# Reading a Protein Interface One Mutation at a Time

The target is an LpdD-like chaperone-like domain-containing protein from Archaea; the sequence shown may be one domain of a longer protein. The chosen site poses a mixed chemical problem. One part is a β-strand whose backbone can pair with a strand from a binder. Next to it lies a loop with greasy and aromatic surface, and beyond that a helix carrying mostly positive charge. A binder has to satisfy all three with one small fold.

Target sequence: MWFEGKGRTAVWCSLVKLGDGLVFCIGGGDETHIGAVSVAVPYKQKDNEWSVSTSTITLPYHRDDVLTRIMTEKVAKATGKVVVAVGGVHLEGAARNEIDEVVRNMEKLAERVAAELRTSVATDTVK

Starting design, a 64-residue minibinder: MKEIELDEEEFDKKLDEFEKFAEENDVIYYIVSHYDDDDDDEYVYIYFYKDGKLIDVKYFLVKR

Folding the sequences together gives this model.
């Protein structure tokens, strides 16, 4: 389980391995909810990074697709695995800068997760 | 019918309009989008349902 940020703009994720694939639940903010689901599919590798194709379903009145997309794309590009992410973040009465901070925190979280999973695969064949 | 090409800001404004319409008319909608790293555009479909029936589908090409 990974966390990034402090206070009401903090975000988290948890991982379940599904065969060779990765499934993330993401949350944070004042309340976690299911607002979107993304799947990223890697299709070619260039310069130690995968190109990915991402599909997303966004639920009514939610904009959490930006968060699920960040997680799936960052991790799939790093690992070459199929990645799913589901969830979302609710901020009651959020200012624009608070929404931007949540997005930035998810970007940082995804980068840390991607780096850890790439390194873990390279140095440890059993997790 | 031709796809509507929008930038992100124009699409967000369009989505605000659809959200208001859906709320006022008791319509449920789902957004399905596709993006590929080798493409500059996102392909977006919005499915609208009322009383359990599909009543409209909108398609957009959104520049990222």
């Amino acid at each position: 389980m990974w966390f990034e940020g402090k206070g009401r703009t903090a975000v988290w994720c948890s991982l379940v391995k599904l065969g060779d694939g990765l499934v993330f639940c993401i949350g944070g903010g004042d309340e976690t909810h299911i607002g979107a689901v993304s799947v990223a599919v890697p299709y070619k590798q260039k310069d130690n990074e995968w190109s990915v194709s991402t599909s997303t379903i966004t639920l009514p009145y939610h904009r959490d697709d930006v968060l699920t997309r960040i997680m799936t794309e960052k991790v799939a590009k790093a690992t070459g695995k199929v990645v799913v992410a589901v969830g979302g973040v609710h901020l009651e009465g959020a200012a624009r800068n608070e929404i931007d901070e949540v997005v930035r925190n998810m970007e940082k979280l995804a980068e840390r997760v991607a780096a850890e999973l790439r390194t873990s695969v390279a140095t440890d064949t059993v997790k | 019918m031709k796809e509507i090409e929008l930038d992100e800001e124009e699409f967000d404004k369009k989505l605000d309009e659809f959200e208001k319409f859906a709320e006022e008319n008791d319509v449920i909608y789902y957004i399905v989008s596709h993006y590929d790293d080798d493409d500059d555009d996102e392909y977006v479909y919005i499915y609208f349902y009322k009383d359990g029936k599909l009543i409209d589908v909108k398609y957009f090409l959104v520049k990222r």

On the target, the strand residues run from Trp50 to Thr58, with Tyr43 nearby. The loop is Leu59, Pro60 and Tyr61, and the helical residues are Arg63, Arg69, Glu73 and Lys77. In the starting design, the binder's helix 1 places Asp16 and Glu19 in salt bridges with the target's Arg63. The binder's strand 2 pairs with the target's strand, and the binder's Tyr29 and Tyr30 cover the target's loop.

The structures and the effects on binding are all computed by a structure prediction model; none has been measured. Each variant below is compared with the running best, which at first is the starting design.

## Variant 1: Asp12 to Glu

The Asp12 to Glu change is predicted to be neutral for binding, so the running best stays as it is. Position 12 sits on the binder's helix 1. Asp12 only grazes the target's Arg63, while the longer Glu12 forms a salt bridge with it. The binder's Asp16 and Glu19 already pair with that arginine, so a third acid probably adds little.

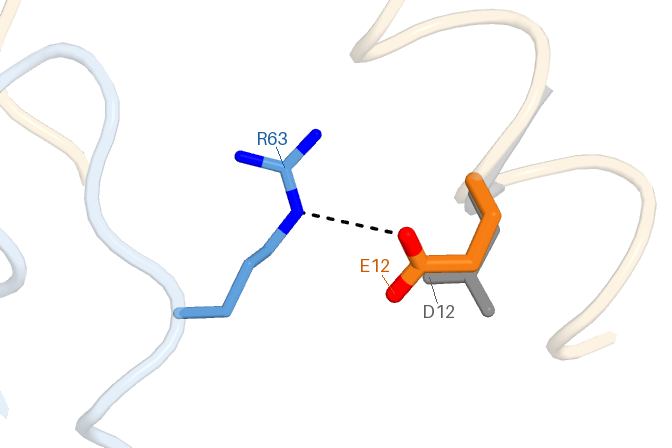
Asp12 to Glu on the binder, with the old side chain in gray, the new one in orange and the target's Arg63 in blue. Dashes in these pictures mark polar contacts in a single prediction; only those that persist from model to model count as bonds in the text.

## Variant 2: Tyr29 to Leu

Owing to Tyr29 to Leu, the complex is predicted to weaken greatly, and the mutation is dropped. Tyr29 opens the binder's strand 2. Its ring packs against the target's Pro60 and Tyr61, and its side chain hydrogen-bonds to the backbone of Tyr61. Leu29 keeps only a marginal touch on Pro60. Nearby, the binder's Glu23 loses its backbone hydrogen bond to Tyr61, and Tyr30 no longer packs on Pro60. The likely reason is that leucine has neither an aromatic ring nor a hydroxyl group to offer this loop.

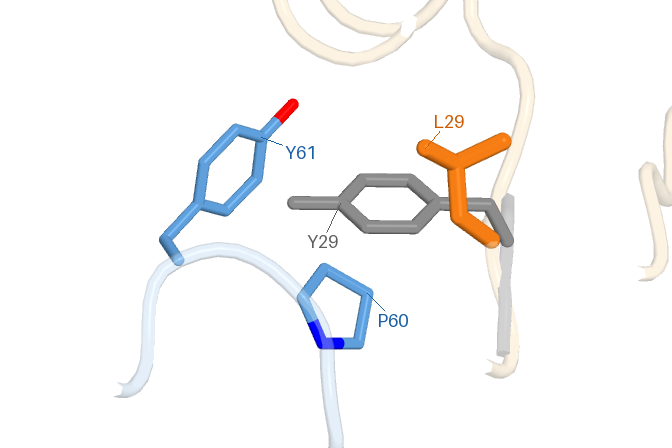
Tyr29 to Leu on the binder, beside the target's Pro60 and Tyr61.

## Variant 3: Ser33 to Asp

In the Ser33 to Asp mutant, target binding is predicted to be preserved, with no gain to carry forward. Ser33 lies mid-strand in the binder's strand 2, where its backbone pairs with the backbone of the target's Thr56. That pairing survives. The new Asp33 forms a salt bridge with the target's Arg69 but also sits close to the target's Asp65, which has the same charge. The attraction and the repulsion may roughly cancel.

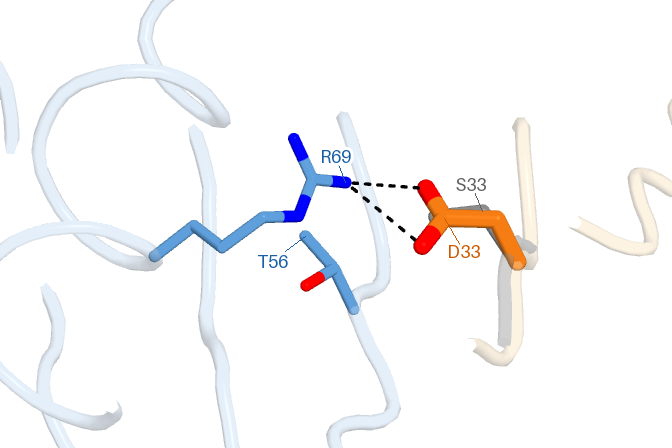
Ser33 to Asp on the binder, with the target's Thr56 and Arg69.

## Variant 4: Glu23 to Lys, Ile31 to Val, Asp38 to Lys, Ile55 to Val

With Glu23 to Lys, Ile31 to Val, Asp38 to Lys and Ile55 to Val together, predicted binding comes out stronger than for the running best. This design becomes the new running best.

On helix 1, Lys23 still packs on the target's Tyr61 but lacks the backbone hydrogen bond that Glu23 made there. On strand 2, Val31 keeps its backbone pairing with the target's Thr58 and gives up some packing. In the loop after that strand, Asp38 had a hydrogen bond to the target's Tyr43 and a salt bridge with Lys44; Lys38 instead packs on the target's Gln45 and Ser51. Position 55, on strand 4, has no steady target contact either way. The contacts show more losses than gains, so they do not explain the improvement, and no single mutation can be credited.

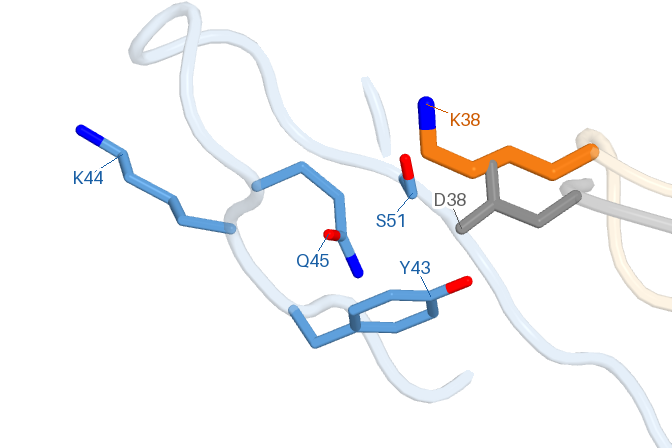
Asp38 to Lys on the binder, near the target's Tyr43, Lys44, Gln45 and Ser51.

## Variant 5: Lys23 to Val, Asp36 to Asn, Asp37 to Thr, Lys38 to Arg

The combined Lys23 to Val, Asp36 to Asn, Asp37 to Thr and Lys38 to Arg change is predicted to hurt binding, and the running best is kept. Val23 still packs on the target's Tyr61, and Asn36 keeps the hydrogen bond and packing that Asp36 has with the target's Tyr43. Arg38 keeps its neighbors Gln45 and Ser51 and adds Tyr43.

The clearest loss is in the loop at position 37. Thr37 retains its hydrogen bonds to the target's Val52 but not the salt bridge between Asp37 and the target's Lys77. Away from the mutations, the binder's Asp12 also loses its salt bridge with Arg63. Lost charge pairing may be the cause, though four mutations together cannot prove it.

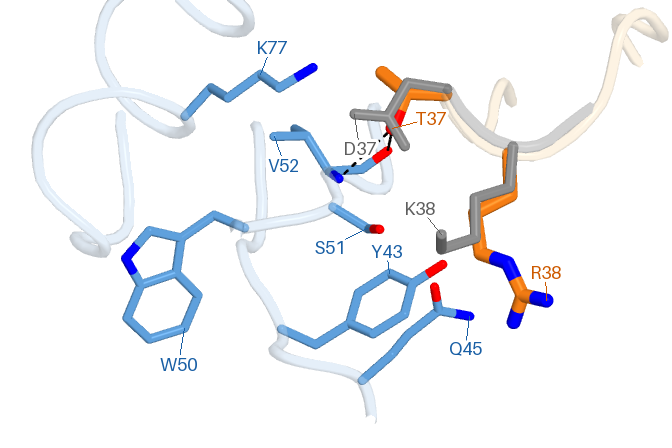
Asp37 to Thr and Lys38 to Arg on the binder, with the target's Tyr43, Gln45, Trp50, Ser51, Val52 and Lys77.

## Variant 6: Tyr35 to His

Owing to Tyr35 to His, the complex is predicted to stay about as intact as before, and the running best does not change. Residue 35 is on the binder's strand 2, and its backbone pairs with that of the target's Thr54 in both versions. His35 adds a hydrogen bond to the target's Glu73, with no predicted benefit. The unchanged backbone pairing may matter more here than the choice between these two side chains.

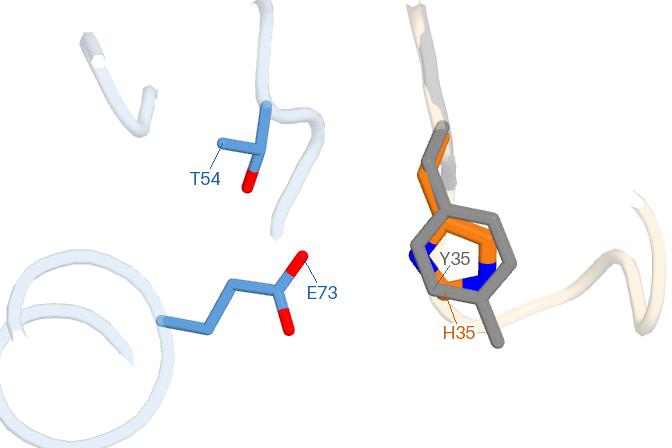
Tyr35 to His on the binder, with the target's Thr54 and Glu73.

## Variant 7: Lys38 to Arg

In the Lys38 to Arg mutant, target binding is predicted to be preserved, and Lys38 stays in the running best. This loop residue packs on the target's Gln45 and Ser51 in either form, and Arg38 adds a hydrogen bond to Gln45. Both side chains are long and positively charged, which probably makes them interchangeable here. The result also suggests that this swap was not the main problem in variant 5.

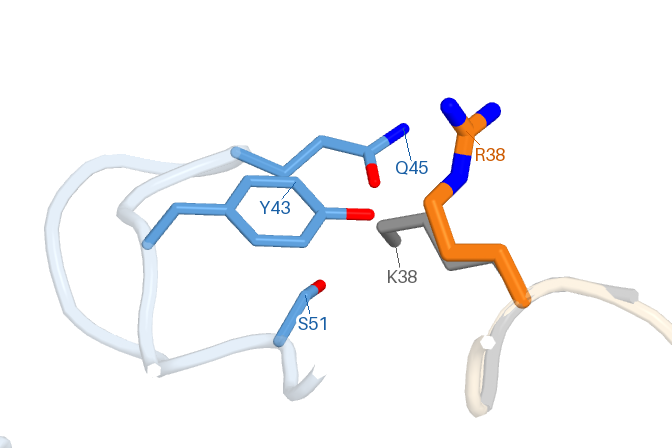
Lys38 to Arg on the binder, near the target's Tyr43, Gln45 and Ser51.

## Variant 8: Glu5 to Asp, Phe11 to Tyr, Asp12 to Glu, Tyr45 to Phe

With Glu5 to Asp, Phe11 to Tyr, Asp12 to Glu and Tyr45 to Phe, predicted binding comes out about equal to the running best, which is retained. Positions 5, 11 and 45, on strand 1, helix 1 and strand 3 of the binder, have no steady target contact before or after. At position 12, Asp12 holds a salt bridge with the target's Arg63 in the running best, and Glu12 merely brushes against it. As in variant 1, the other acids around Arg63 probably make this one contact dispensable.

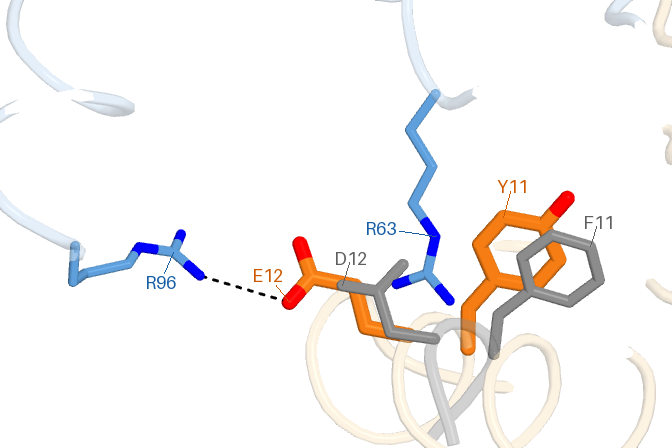
Asp12 to Glu and Phe11 to Tyr on the binder, with the target's Arg63 and Arg96.

## Variant 9: Glu19 to Arg, Val27 to Ala, Ile28 to Leu, Asp36 to Glu

The combined Glu19 to Arg, Val27 to Ala, Ile28 to Leu and Asp36 to Glu change is predicted to hurt binding badly, and none of it is carried forward. On helix 1, Arg19 still packs on the target's Tyr61 but cannot form the salt bridge that Glu19 has with Arg63. The binder's Asp16 loses its own salt bridge to Arg63 as well, and Glu42 loses one to Arg69.

Elsewhere, Leu28 gains packing on the target's Pro60, Ala27 still only skims Tyr61, and Glu36 keeps the hydrogen bond to Tyr43 while adding one to Ser53. Placing a positive charge near the target's Arg63 is a plausible cause, but the mutations are not separated.

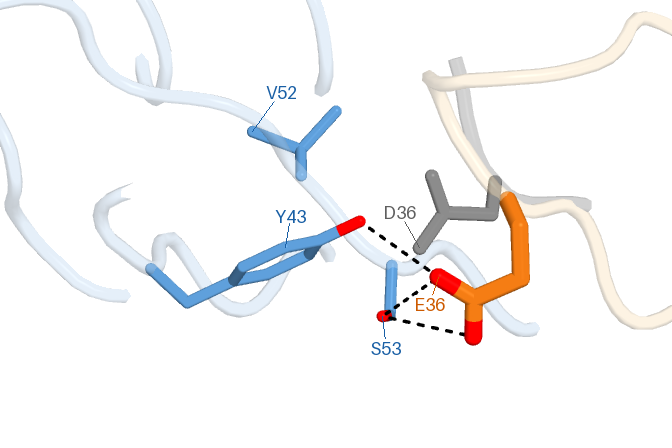
Asp36 to Glu on the binder, with the target's Tyr43, Val52 and Ser53.

## Variant 10: Glu19 to Gln

Owing to Glu19 to Gln, the complex is predicted to weaken, and Glu19 remains. Gln19 is nearly the same size and still packs on the target's Tyr61. What disappears is the salt bridge with the target's Arg63, and the binder's Asp16 loses its salt bridge to the same arginine. Because size hardly changes, the missing negative charge is the likeliest explanation.

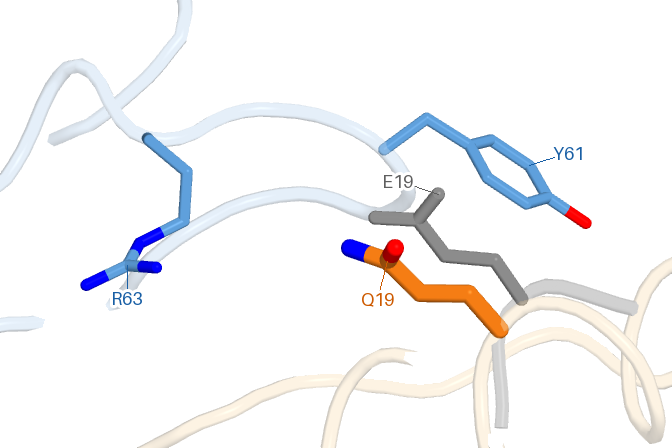
Glu19 to Gln on the binder, with the target's Tyr61 and Arg63.

## Variant 11: Val31 to Leu, Asp36 to Met, Glu42 to Tyr

In the mutant combining Val31 to Leu, Asp36 to Met and Glu42 to Tyr, target binding is predicted to be greatly diminished, so the running best stands. Leu31 keeps the strand pairing with the target's Thr58. Met36 packs on the target's Tyr43 and Ser53 but loses the hydrogen bond that Asp36 makes to Tyr43. On strand 3, Tyr42 has no steady target contact, whereas Glu42 forms a salt bridge with Arg69. The binder's Asp12 also lets go of Arg63. Trading two acids for uncharged side chains may be costly here, but their shares cannot be told apart.

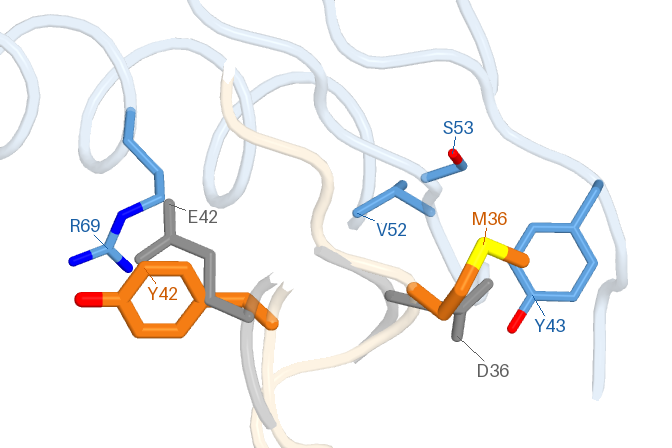
Asp36 to Met and Glu42 to Tyr on the binder, with the target's Tyr43, Val52, Ser53 and Arg69.

## Variant 12: Ser33 to Ile

With Ser33 to Ile, predicted binding comes out far weaker than for the running best, and Ser33 is kept. The backbone pairing with the target's Thr56 is still present, so the listed contacts alone do not show the damage. The side chain, however, has changed from small and polar to bulky and greasy, close to the target's charged Asp65 and Arg69. That mismatch is a reasonable inference, and it fits with Asp33 being tolerated in variant 3.

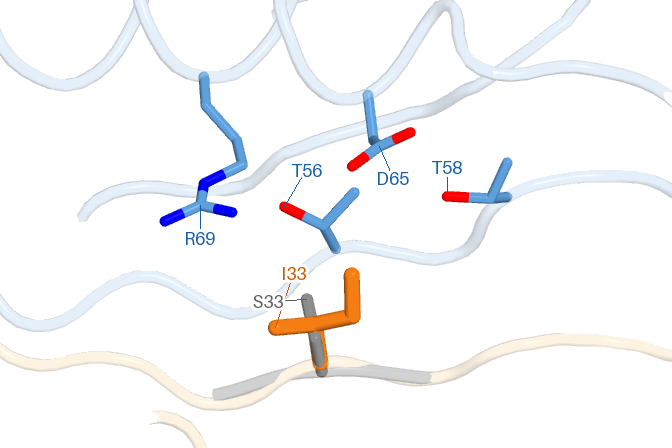
Ser33 to Ile on the binder, with the target's Thr56, Thr58, Asp65 and Arg69.

## Variant 13: Asp41 to Tyr

The Asp41 to Tyr change is predicted to help binding, and it enters the running best. Residue 41 is on the binder's strand 3 and has no steady contact with the target as either aspartate or tyrosine. The contacts therefore offer no explanation. Any benefit would have to be indirect, and its source remains open.

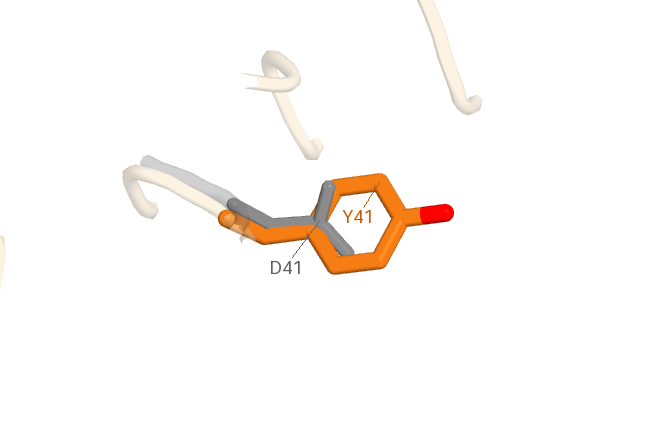
Asp41 to Tyr on the binder, where no target residue is close enough to be drawn.

## Variant 14: Glu5 to Asp, Tyr43 to Arg, Tyr49 to Phe

Owing to Glu5 to Asp, Tyr43 to Arg and Tyr49 to Phe, the complex is predicted to strengthen, and all three mutations are carried forward. Position 5 is on the binder's strand 1, and positions 43 and 49 are on its strand 3. None has a steady target contact before or after.

The changes at the interface occur elsewhere: the binder's Tyr35 now packs on the target's Glu73, while Lys38 gives up its packing on Gln45 and Ser51. This mixed picture does not account for the gain, and the three mutations cannot be ranked.

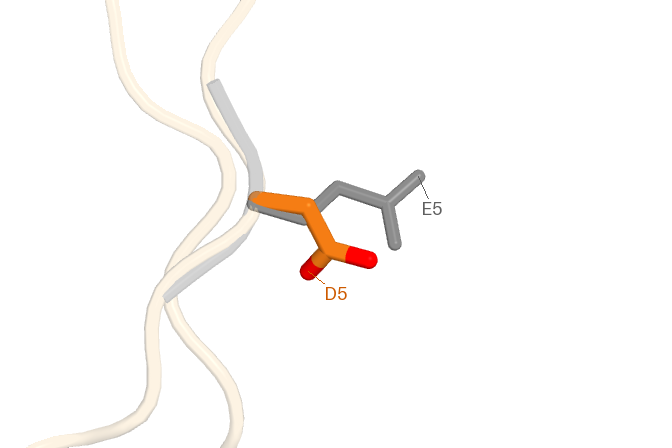
Glu5 to Asp on the binder, where no target residue is close enough to be drawn.

## Variant 15: Asp12 to Gly, Glu19 to Ile, Lys38 to Val

In the mutant combining Asp12 to Gly, Glu19 to Ile and Lys38 to Val, target binding is predicted to be greatly diminished, and the running best is unchanged. Gly12 has no target contact, and Ile19 packs on the target's Tyr61 without reaching Arg63 as a charge partner. Two of the binder's salt bridges to that arginine are gone.

In the loop, Lys38 now hydrogen-bonds to the target's Tyr43 and packs on it, whereas Val38 scarcely meets Tyr43 or Ser51. Removing acids from around Arg63 is a likely contributor, given variant 10, but the loss at position 38 may matter too.

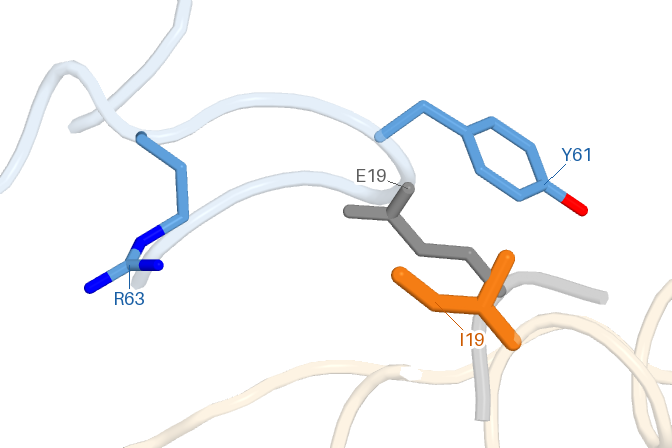
Glu19 to Ile on the binder, with the target's Tyr61 and Arg63.

## Variant 16: Ala22 to Val

With Ala22 to Val, predicted binding comes out weaker than for the running best, so Ala22 stays. This helix 1 residue makes only slight contact with the target's Tyr61, and valine does the same. The contacts do not explain the loss. Valine's extra bulk may fit poorly at this spot.

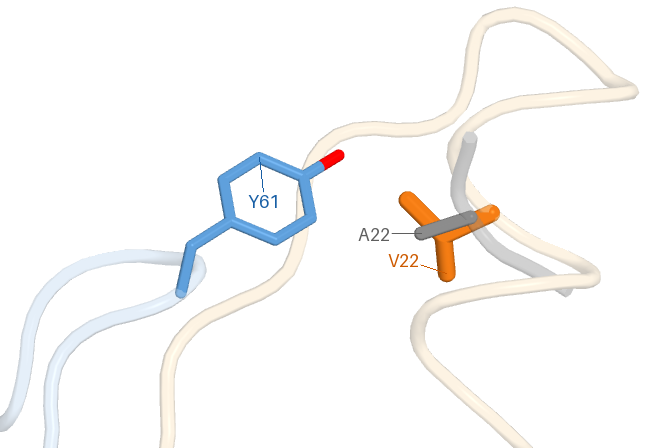
Ala22 to Val on the binder, with the target's Tyr61.

## Variant 17: Asp12 to Trp, Ser33 to Tyr, Asp37 to Val

The combined Asp12 to Trp, Ser33 to Tyr and Asp37 to Val change is predicted to hurt binding badly, and it is set aside. Trp12 loses the salt bridge with the target's Arg63. Tyr33 keeps its strand pairing and packs widely, on the target's Thr56, Thr58, Asp65 and Arg69. Val37 packs on Ser51, Val52 and Glu73 but loses both the salt bridge with Lys77 and its side chain's hydrogen bond to the backbone of Val52.

More packing has not meant better predicted binding. The loss of two charged partners may outweigh it, though the mutations are not isolated.

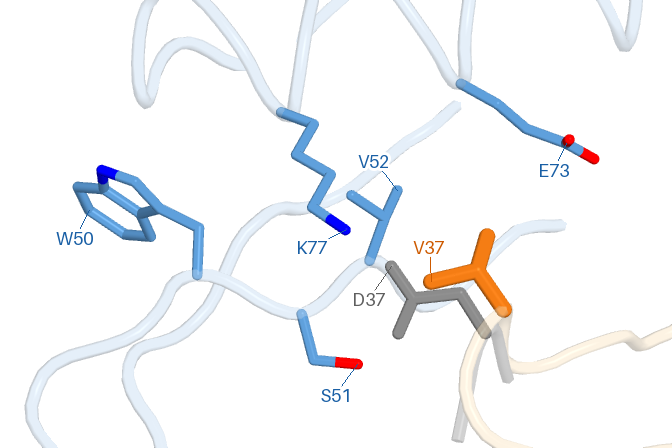
Asp37 to Val on the binder, with the target's Trp50, Ser51, Val52, Glu73 and Lys77.

## Variant 18: Glu19 to Asp, Val27 to Glu, Tyr29 to Ile

Owing to Glu19 to Asp, Val27 to Glu and Tyr29 to Ile, the complex is predicted to weaken, and the running best is kept. Asp19 preserves both the packing on the target's Tyr61 and the salt bridge with Arg63. Glu27, in the loop before strand 2, gains a backbone hydrogen bond to Tyr61. Ile29, however, loses the tyrosine's hydrogen bond and packing, leaving faint contact with Thr58, Leu59 and Pro60. With variant 2 in mind, the missing aromatic side chain is the leading suspect, but not a proven one.

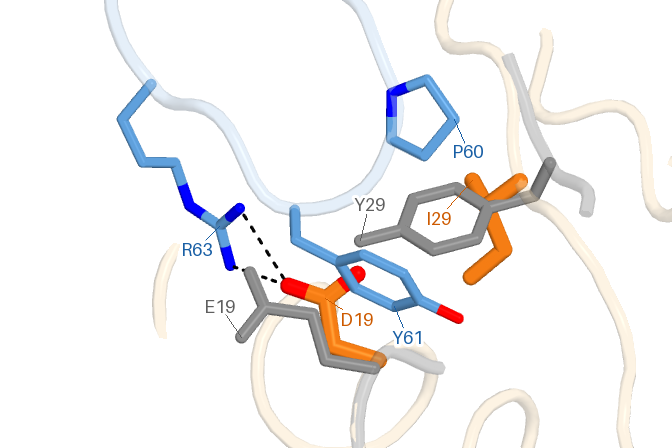
Tyr29 to Ile and Glu19 to Asp on the binder, with the target's Pro60, Tyr61 and Arg63.

## Variant 19: Glu19 to Asn, Val27 to Ala, Ser33 to Ala, Tyr35 to Glu

In the mutant combining Glu19 to Asn, Val27 to Ala, Ser33 to Ala and Tyr35 to Glu, target binding is predicted to be diminished, and the running best holds. Asn19 packs on the target's Tyr61 but drops the salt bridge with Arg63, and the binder's Asp16 loses its own. Tyr29 also loses its contacts with Tyr61, while Ala27 has no steady contact.

On strand 2, Ala33 and Glu35 both keep their backbone pairing. Glu35 gains a salt bridge with the target's Arg69 but sits near Glu73, which has the same charge. The weakened charge pairing at Arg63 is the likeliest factor, in line with variant 10, though the other mutations may contribute.

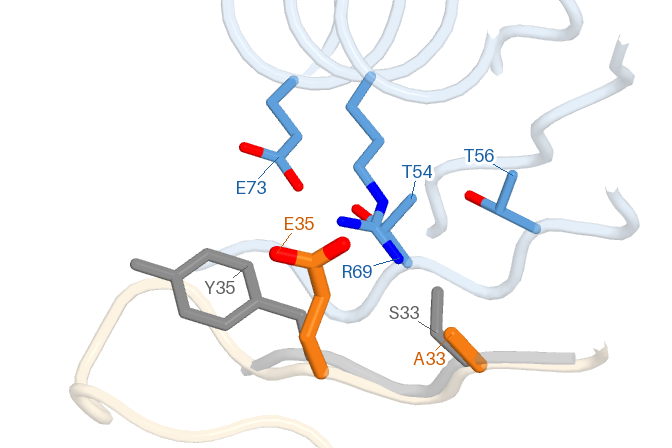
Tyr35 to Glu and Ser33 to Ala on the binder, with the target's Thr54, Thr56, Arg69 and Glu73.

## The best design

The overall best is the design from variant 14, which contains the mutations carried forward from variants 4, 13 and 14. It is predicted to bind far better than the starting design, and its modelled interface is confident.

Final design: MKEIDLDEEEFDKKLDEFEKFAKENDVIYYVVSHYDDKDDYERVYIYFFKDGKLVDVKYFLVKR

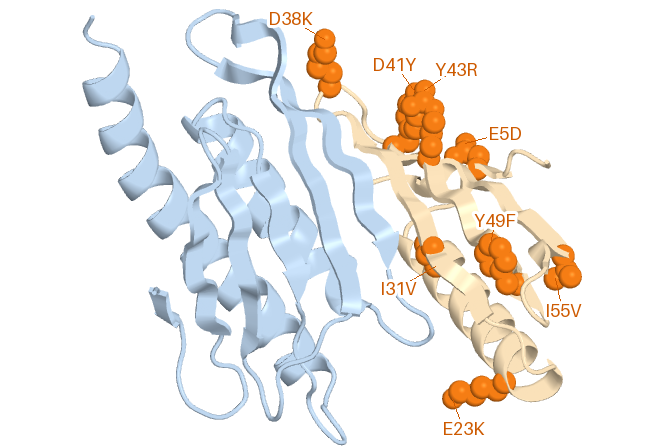
The whole final complex, with the target in pale blue, the binder in pale orange and the side chains that differ from the start as orange spheres.

## What this target wants from a binder

The predictions favor negative charge on the binder's helix 1, facing the target's Arg63. Glu19 matters most among the positions tested: removing its charge alone weakens predicted binding, and every combination that removes it also does worse. Position 12 is more forgiving, since aspartate and glutamate score alike there. Asp16 belongs to the same cluster but was never mutated.

Over the target's Pro60 and Tyr61, the predictions favor tyrosine at position 29. Leucine alone is far worse, and isoleucine appears only in a losing combination. Close by, position 22 favors small alanine over valine.

Along strand 2, the backbones of residues 31, 33, 35 and 37 pair with the target's strand, but pairing alone is not enough. Position 33 accepts serine or aspartate and does much worse with isoleucine; tyrosine and alanine were tried there only in losing combinations. Position 35 accepts tyrosine or histidine.

At the far end, Asp36, Asp37 and Glu42 reach the target's Tyr43, Lys77 and Arg69. Replacements at these positions all came in losing combinations, so keeping the acids is prudent rather than proven. Position 38 takes lysine or arginine equally well.

The things to avoid are uncharged or positive side chains at position 19, a greasy, branched side chain at position 33, and the loss of the tyrosine at position 29. Finally, the gains from Asp41 to Tyr and from the mutations of variant 14 came at positions that never touch the target, so residues outside the interface deserve testing too, even when the contacts cannot say why they help.